The target, a BLUF domain-containing protein from Actinomycetes: MPLSQLVYTSEARSLGVGGIQRILEQARAGNWRAKVTGVLIFDGTHFCQCLEGDREQVTALFCKIAADPRHARVCLVTVADVEERDFPNWSMGCVPSDSPDVQATLSEFRPTAEFDPEHLLSPSATALMKRMRDLQRTGIIQKLRR

The starting design, a 75-residue minibinder: SNNLPFLDLNNPADLIAYQRSVVERIRTEPESAELTREDIEDYEVLGRDVLERFGGNPEVREASEAHLAALAALR

The two are predicted to dock like this:
């Protein structure tokens, strides 16, 4: 079965109190069932998410996200077949955008303080995901969750 | 915004915390939780899988059993 990695961006809509936590809680259970792993970057306004797993499962999950009213202006940025997962142990990690290490990394990939879907191109998105993987592998992200 | 937890698929402590968080939401926000039938089923699959894989650990077993019981009460 092909292993696929998909990156998309979107704008958050209609998030109430605790809305991001509810999105993560629901996504983690659904991703667990679908054997999908990845990471979600959320800056208060925009989502940038990497999904990795079986091609059909990743496609189905993306279609579900595109139909979800909590996501607007959904933009598919890149899809690639990959030999291995970048985030194999994370049903869905969430990277806090206000961490200094995360902010330093994000600033390399955008000219403004916000993730803007119109400014994130596929080479930058691919490079960004590799940098997030590197932060995870060096334990920096594990420290952030503490 | 630093308070979003990670869920490591192989870390029993993360799985315990996740399931306890779900139980707490069900207990304190039943009418506001907006859980669909599919959401409940996804949570149940996770709970059963965690119990099967890690239930030899008593704390995991307790957390997973509480998680599944809370979900059963919603049906």
């Amino acid at each position: 079965m092909p292993l696929s990695q998909l990156v998309y961006t979107s704008e958050a809509r209609s998030l109430g109190v605790g809305g991001i936590q509810r999105i993560l809680e629901q996504a983690r259970a659904g991703n667990w069932r679908a054997k999908v792993t990845g990471v979600l970057i959320f800056d208060g306004t925009h989502f940038c998410q990497c999904l990795e797993g079986d091609r059909e499962q990743v496609t189905a999950l993306f279609c579900k996200i595109a139909a979800d009213p909590r996501h607007a202006r959904v933009c598919l940025v890149t899809v690639a077949d990959v030999e291995e997962r970048d985030f194999p142990n994370w049903s869905m990690g969430c990277v806090p955008s206000d961490s200094p290490d995360v902010q330093a990394t994000l600033s390399e990939f955008r000219p403004t303080a916000e993730f803007d879907p119109e400014h994130l191109l596929s080479p930058s998105a691919t490079a960004l995901m590799k940098r997030m993987r590197d932060l995870q592998r060096t334990g920096i992200i594990q420290k952030l969750r503490r | 915004s630093n308070n979003l937890p990670f869920l490591d698929l192989n870390n029993p402590a993360d799985l315990i915390a996740y399931q306890r968080s779900v139980v707490e939401r069900i207990r304190t926000e039943p009418e506001s939780a907006e859980l669909t039938r599919e959401d409940i089923e996804d949570y149940e699959v996770l709970g059963r899988d965690v119990l099967e894989r890690f239930g030899g650990n008593p704390e995991v077993r307790e957390a997973s059993e509480a998680h599944l019981a809370a979900l059963a009460a919603l049906r």

The site combines a target helix carrying Arg22, Glu25, Arg28, Ala29, Trp32 and Arg33 with a loop and strand running from Asn89 to Cys94. The binder lays a short strand against the target's strand, while its first and third helices cover the target's helix. All structures here are predictions, and every binding outcome is inferred from them, with nothing measured. Mutations are always in the binder, and each round builds on the working design, the best one so far.

Round 1 changes Leu7 to Phe, which probably makes no difference to predicted binding. In the binder's strand, Leu7 rests against target Arg28 and shares a backbone hydrogen bond with target Ser91. Phenylalanine packs against both residues, though the hydrogen bond is no longer seen. The position seems to have room for a ring without profiting from it, and Leu7 stays.

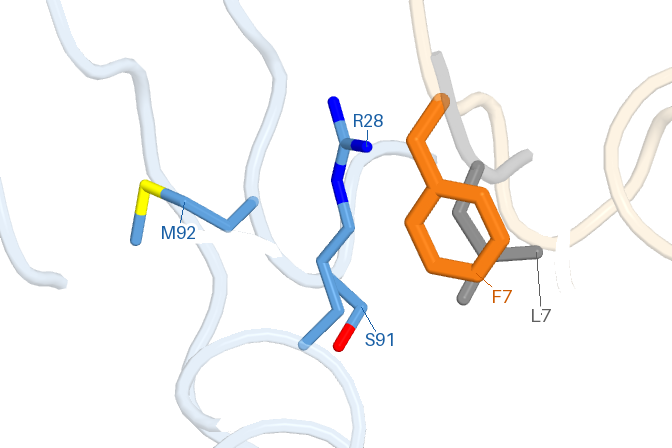
Leu7 to Phe beside target Arg28, Ser91 and Met92, with the old side chain gray, the new one orange and the target's residues blue. Here and below, any dashes link polar atoms that lie close in one sampled model; the discussion ignores those that don't recur across predictions.

Round 2 pairs Glu29 to Asp with Leu35 to Tyr, both in loops. The thing to know about this pair is that it leaves the predicted interaction about where it was. The shorter Asp29 gives up the salt bridge to target Arg22, but binder Glu34 forms one instead, perhaps compensating. Leu35 only grazes target Gln26, and tyrosine finds no lasting contact. Neither mutation is kept.

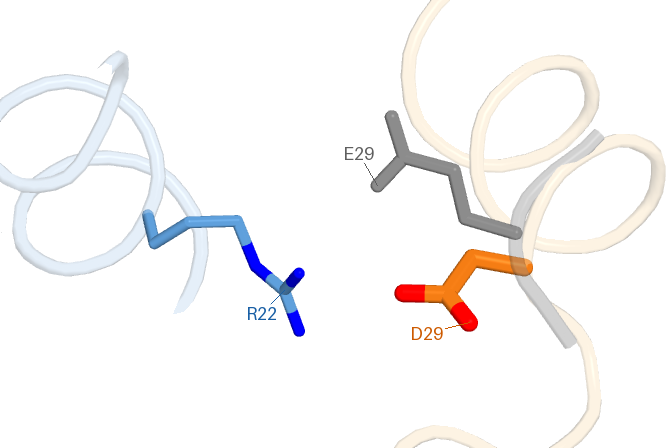
Glu29 to Asp, with target Arg22.

Round 3 takes Tyr18 to Phe, in the first helix. Relative to the working design, this weakens the modelled association. The ring still lies against target Glu25 and Arg28, but without the hydroxyl it cannot hydrogen bond to the backbone of that glutamate. Since the side chains differ only by this group, the bond is the likely source of tyrosine's advantage. Tyr18 stays.

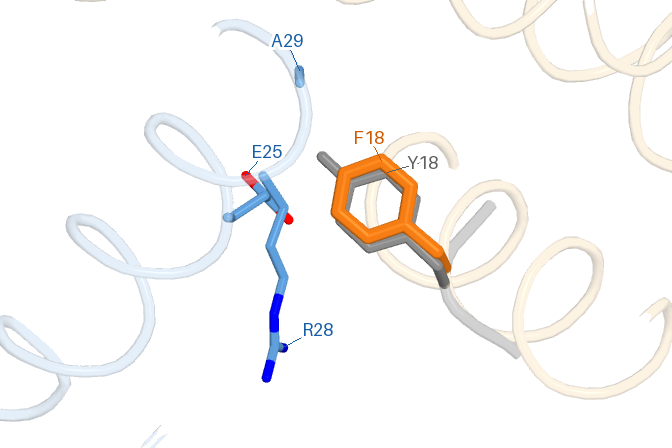
Tyr18 to Phe, with target Glu25, Arg28 and Ala29.

Round 4 combines Tyr18 to Val and Arg53 to Leu: a large loss in predicted affinity. Valine lacks both ring and hydroxyl and scarcely reaches target Arg28. Target Glu25 also loses its packing with binder Val22 and its hydrogen bond from binder Tyr43, although binder Asp39 gains a bond to target Gln26. Position 53, in the third helix, only brushes target Trp32 either way. That points to position 18 as the likelier cause, without isolating it. Both are dropped.

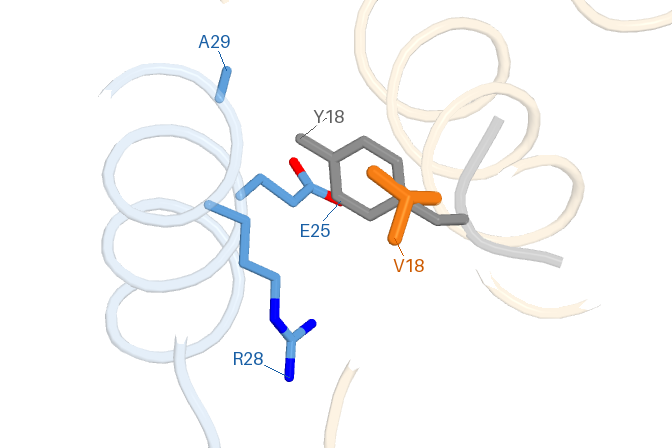
Tyr18 to Val, with target Glu25, Arg28 and Ala29.

Round 5 changes Val22 to Glu and Val50 to Phe. Honestly, this mutant looks like a long step backward in the prediction. Val22, in the first helix, normally sits against target Glu25, and Val50, in the third, against target Trp32. The variant cannot be placed reliably, so its contacts are unknown. Repulsion between two acids and crowding at the tryptophan are both plausible. The valines stay.

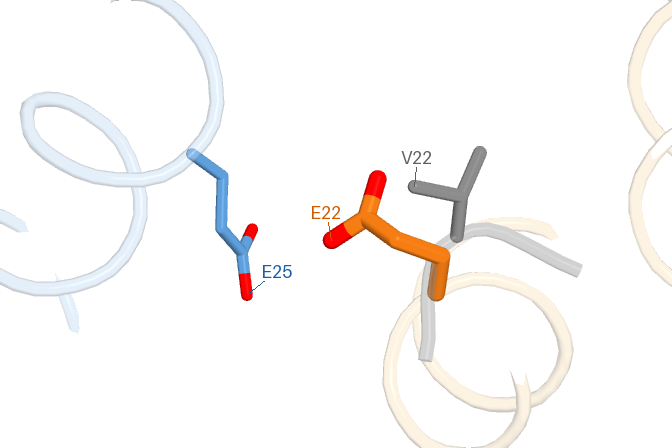
Val22 to Glu, with target Glu25.

Round 6, Leu46 to Gln in the third helix, probably impairs binding as modelled. Glutamine still lies against target Trp32, but a polar amide is presumably a poorer partner for the indole than leucine's hydrocarbon. Elsewhere, binder Leu4 slips off target Leu24. The working design keeps Leu46.

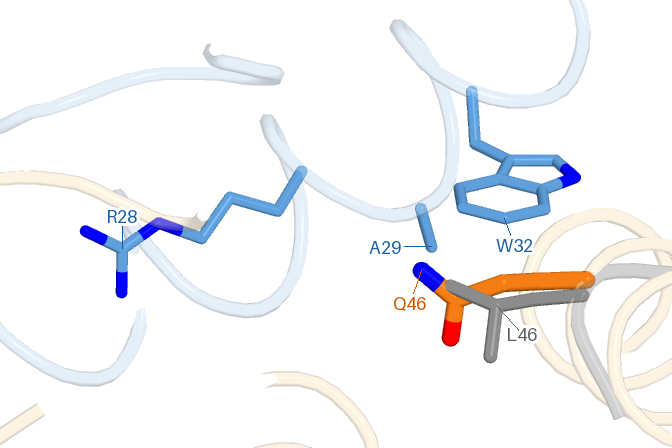
Leu46 to Gln, with target Arg28, Ala29 and Trp32.

Round 7 is Ala33 to Ser, and the thing to know is that it leaves the computed interaction essentially alone. Neither side chain holds a contact with the target from this spot in the second helix, so the added hydroxyl appears to have no partner there. Ala33 stays.

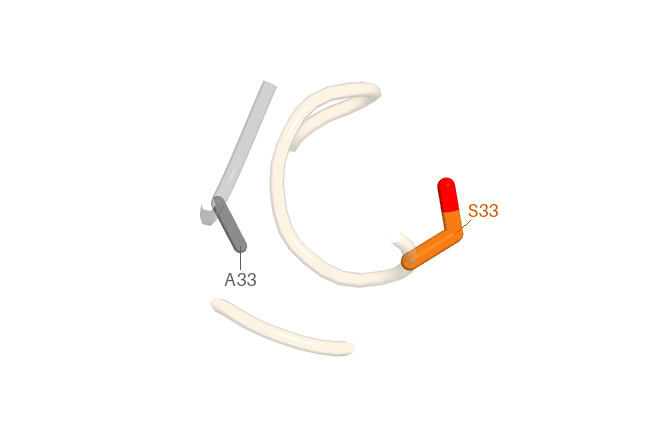
Ala33 to Ser, with the old binder laid onto the new pose and no target residue near enough to draw.

Round 8 changes Leu4 to Tyr in the N-terminal loop. Relative to the working design, the predicted association hardly shifts. Leucine covers target Ile20, Leu24 and Cys94, and tyrosine keeps the first and last of these. An exact fit to this hydrophobic patch may matter little. The mutation is not carried forward.

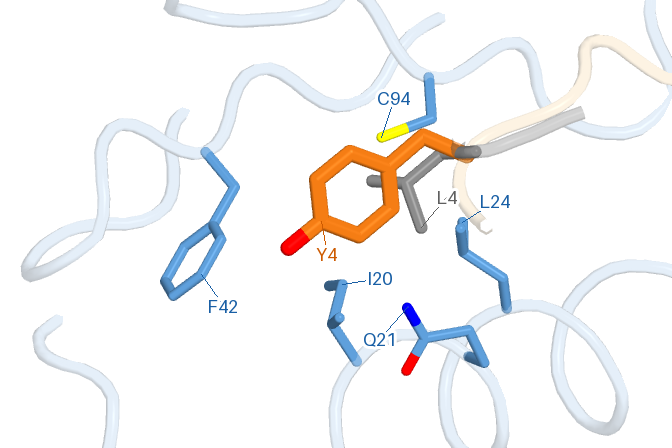
Leu4 to Tyr, with target residues including Ile20, Leu24 and Cys94.

Round 9 tests Leu9 to Arg, in the loop after the binder's strand: a gain in predicted affinity. Arginine preserves the packing against target Trp32 and Asn89 and the backbone hydrogen bond to the latter. Where leucine also leans on target Trp90 and Ser91, arginine makes a hydrogen bond to the serine. A long aliphatic stem with a polar tip plausibly suits this partly aromatic, partly polar corner.

The binder's N-terminal loop also rearranges. Its Leu4 leaves the hydrophobic patch and makes a backbone hydrogen bond to target Arg28, while its Pro5 gains a backbone bond with target Cys94 and contact with target Arg145. These shifts may contribute too. Arg9 enters the working design.

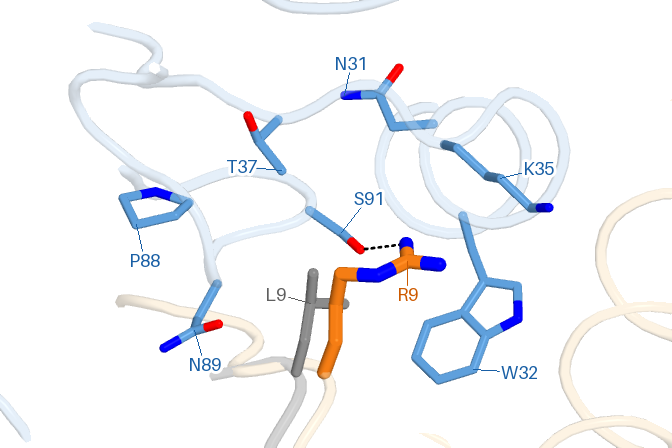
Leu9 to Arg, with target residues including Trp32, Asn89 and Ser91.

Round 10 makes Arg9 to Lys and Arg53 to Lys. Honestly, the prediction looks like a wash. Lys9 keeps the contacts with target Trp32 and Asn89 and rests against target Ser91 without the hydrogen bond, while Lys53 loses a marginal contact with that tryptophan. Length and positive charge at position 9 may therefore count for more than the particular bond. Both arginines stay.

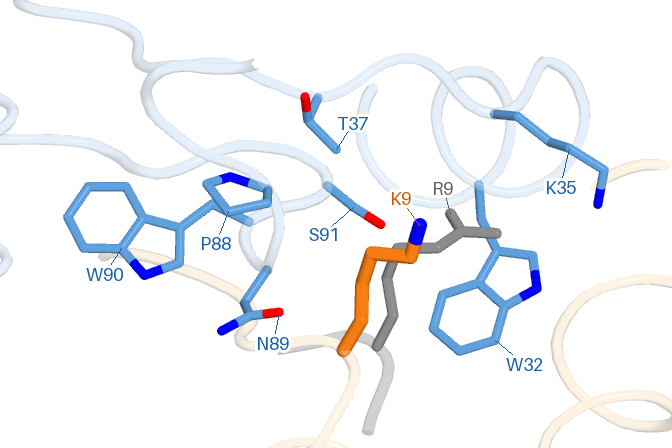
Arg9 to Lys, with target residues including Trp32, Asn89 and Ser91.

Round 11, Phe6 to Leu with Val45 to Arg, probably impairs predicted binding. From the binder's strand, Phe6 spans target Trp90, Gly93, Ile141 and Arg145, whereas leucine reaches only Trp90. Binder Pro5 and Asp14 also lose hold of target Arg145. In the third helix, Arg45 still touches target Arg33, now bringing like charges together, and that target residue trades a salt bridge with binder Glu41 for one with binder Glu38. Either mutation could be responsible, and neither is kept.

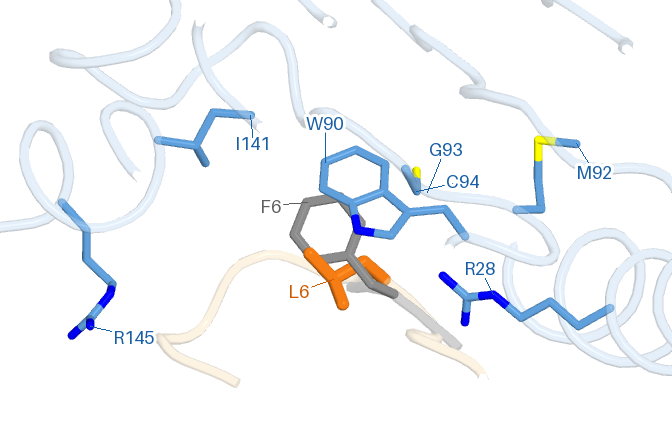
Phe6 to Leu, with target residues including Trp90, Gly93, Ile141 and Arg145.

Round 12 joins Asp8 to Phe with Val22 to Asp. The thing to know here is that the predicted interaction weakens sharply. Asp8, in the strand, only skims target Asn89, Trp90 and Arg145, while Val22 contacts target Glu25. No trustworthy pose emerges for the variant. As in round 5, an acid at position 22 would face a target acid, which is suggestive, but each time another mutation comes along. Both are discarded.

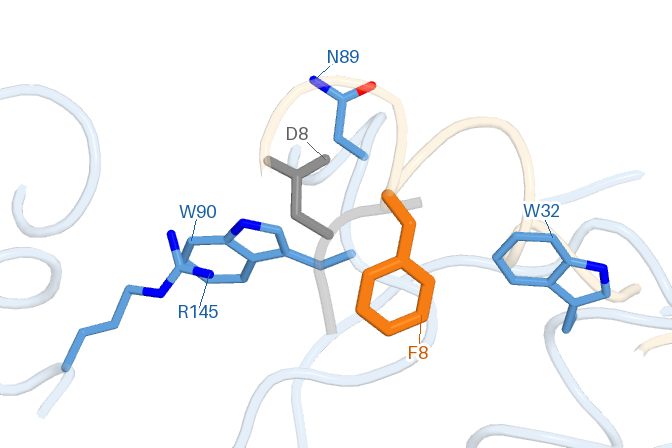
Asp8 to Phe, with the variant laid onto the earlier design's pose near target Trp32, Asn89, Trp90 and Arg145.

Round 13 takes Leu46 to Phe. Compared with the working design, the modelled association is about the same. Both side chains pack against target Trp32. Read with the glutamine result, this suggests that the position needs a nonpolar surface and allows some freedom in size. Leu46 remains.

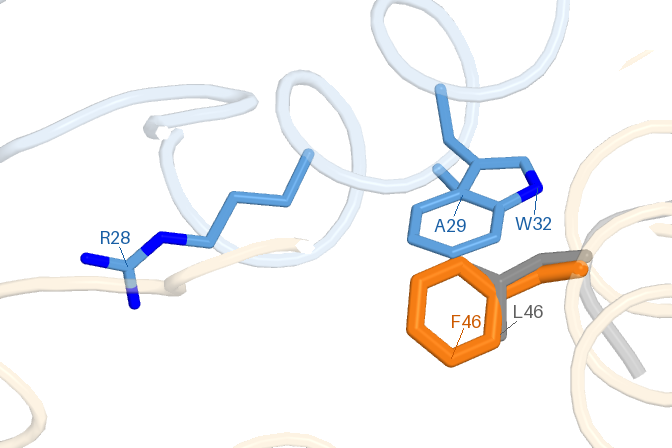
Leu46 to Phe, with target Arg28, Ala29 and Trp32.

Round 14 puts Asp14 to Met and Tyr18 to Arg together in the first helix: a large loss in computed affinity. The pair removes the acid that bridges to target Arg145 and the tyrosine that now hydrogen bonds to the backbone of target Glu25 and Ala29. Arg18 would also bring positive charge near target Arg28. The variant's placement is too uncertain to check any of this, and it is dropped.

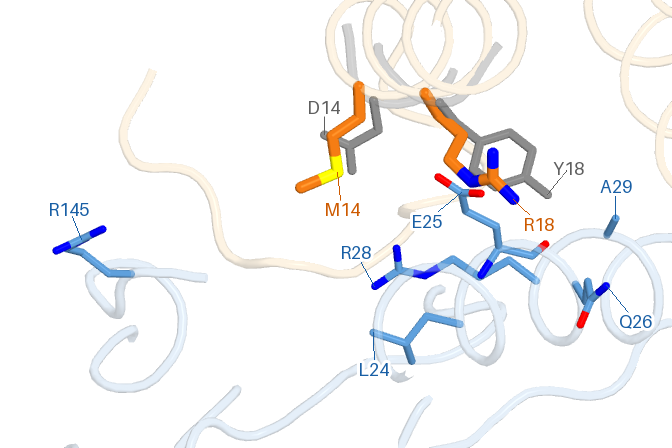
Tyr18 to Arg and Asp14 to Met, with target residues including Glu25, Arg28, Ala29 and Arg145.

Round 15 changes Asp14 to Glu alone. Honestly, this looks like a step backward for predicted binding. The charge is the same, yet the salt bridge to target Arg145 disappears and Glu14 finds no stable replacement. The extra methylene may put the carboxylate out of position. Asp14 stays.

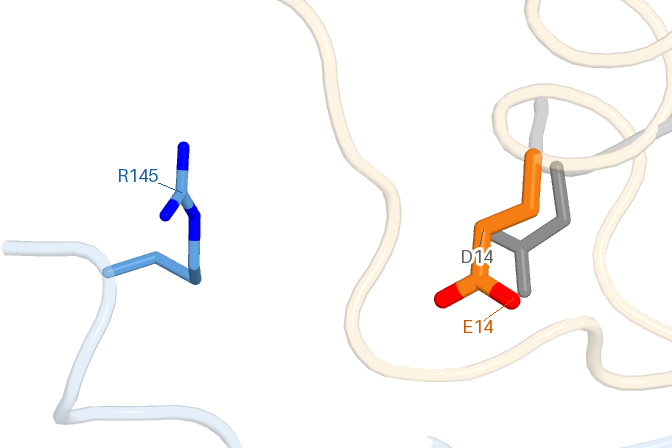
Asp14 to Glu, with target Arg145.

Round 16, Glu38 to Leu with Leu46 to Ile, both in the third helix, probably impairs binding in the model. Leu38 cannot keep the salt bridge to target Lys64 and only brushes target Arg33. Ile46 holds on to target Trp32 and adds target Ala29, but binder Tyr18 loses its hydrogen bond to that alanine, and binder Arg25 stops packing against target Arg22. The lost charge pair or isoleucine's different branching could each contribute. Neither mutation is kept.

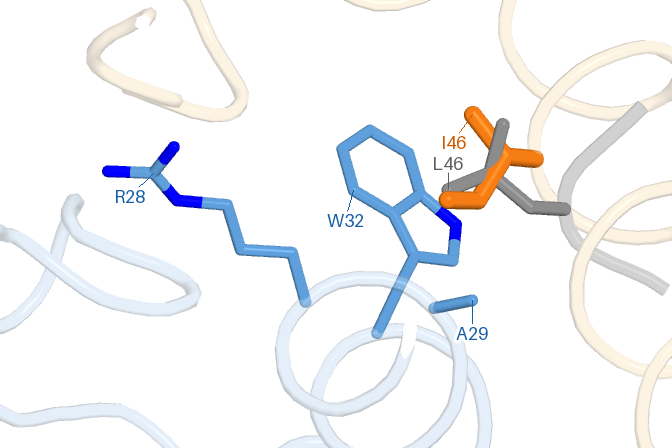
Leu46 to Ile, with target Arg28, Ala29 and Trp32.

Round 17 makes Asp42 to Tyr and Asp49 to Met, and the thing to know is that they greatly weaken the predicted interaction. In the third helix, Asp42 fits against target Ala29 and Gly30 and forms a salt bridge with target Arg33, while Asp49 both touches and hydrogen bonds to target Trp32. The variant has no dependable pose. Losing both carboxylates is a plausible cause, as is forcing tyrosine into a close fit. The aspartates stay.

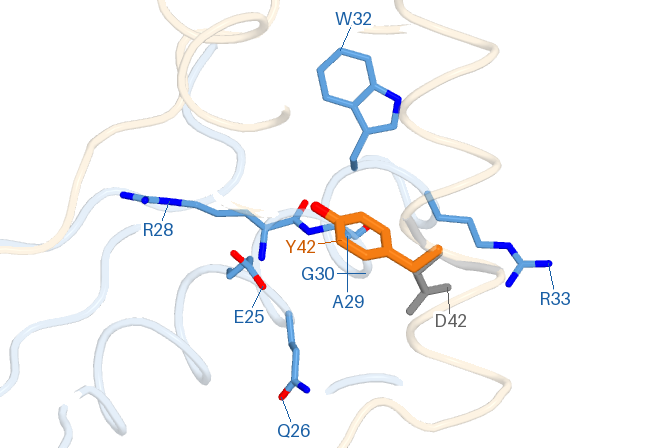
Asp42 to Tyr, with the variant laid onto the earlier design's pose near target residues including Ala29, Gly30, Trp32 and Arg33.

Round 18 combines Glu29 to Asp, in a loop, with Glu31 to His, in the second helix. Relative to the working design, the pair strengthens the predicted association. Both glutamates by now only graze target Arg22, whereas Asp29 forms a salt bridge with it and His31 packs against it. Binder Ser21 gains a hydrogen bond to target Glu25, while binder Phe6 and Asp14 lose contact with target Arg145. Asp29 brings no gain in the different setting of round 2, so it may depend on its neighbours, but neither mutation can take the credit alone. Both are kept.

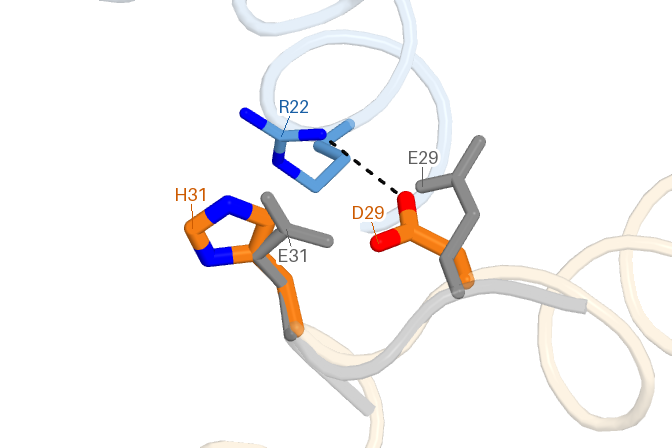
Glu31 to His and Glu29 to Asp, with target Arg22.

The best design overall carries Leu9 to Arg, Glu29 to Asp and Glu31 to His. It is predicted to bind far better than the start, and its interface is modelled with confidence.

The final sequence: SNNLPFLDRNNPADLIAYQRSVVERIRTDPHSAELTREDIEDYEVLGRDVLERFGGNPEVREASEAHLAALAALR

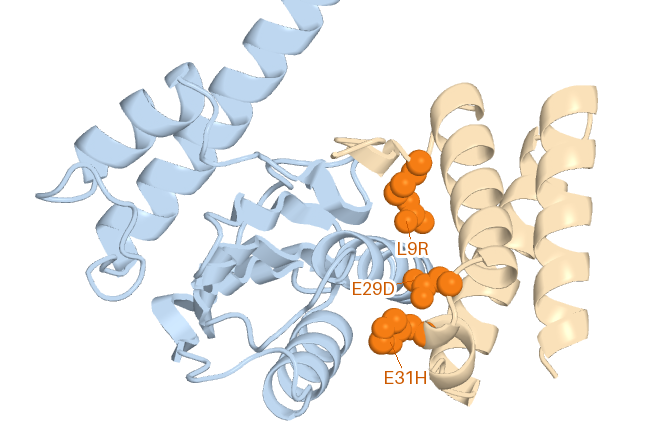
The whole final complex, with the target pale blue, the binder pale orange and the side chains that differ from the start as orange spheres.

Against this target, the predictions favor a binder that engages both strand and helix. On the strand side, they favor backbone pairing through binder positions 5, 7 and 9, leucine or phenylalanine at 7, and a long basic residue at 9, beside target Trp32, Asn89 and Ser91. On the helix side, they favor tyrosine with its hydroxyl at binder position 18, leucine or phenylalanine at 46 against target Trp32, and binder Asp29 with His31 around target Arg22. Paired mutations give less direct support for keeping the binder's aromatic Phe6, its valines at 22, 45 and 50, and its acids at 38, 42 and 49, which meet target Lys64, Arg33 and Trp32 respectively.

The predictions disfavor replacing binder Tyr18, putting a polar amide at 46 and, probably, setting an acid at 22 opposite target Glu25. They also prefer aspartate to glutamate at binder position 14, although the final design does without that residue's salt bridge.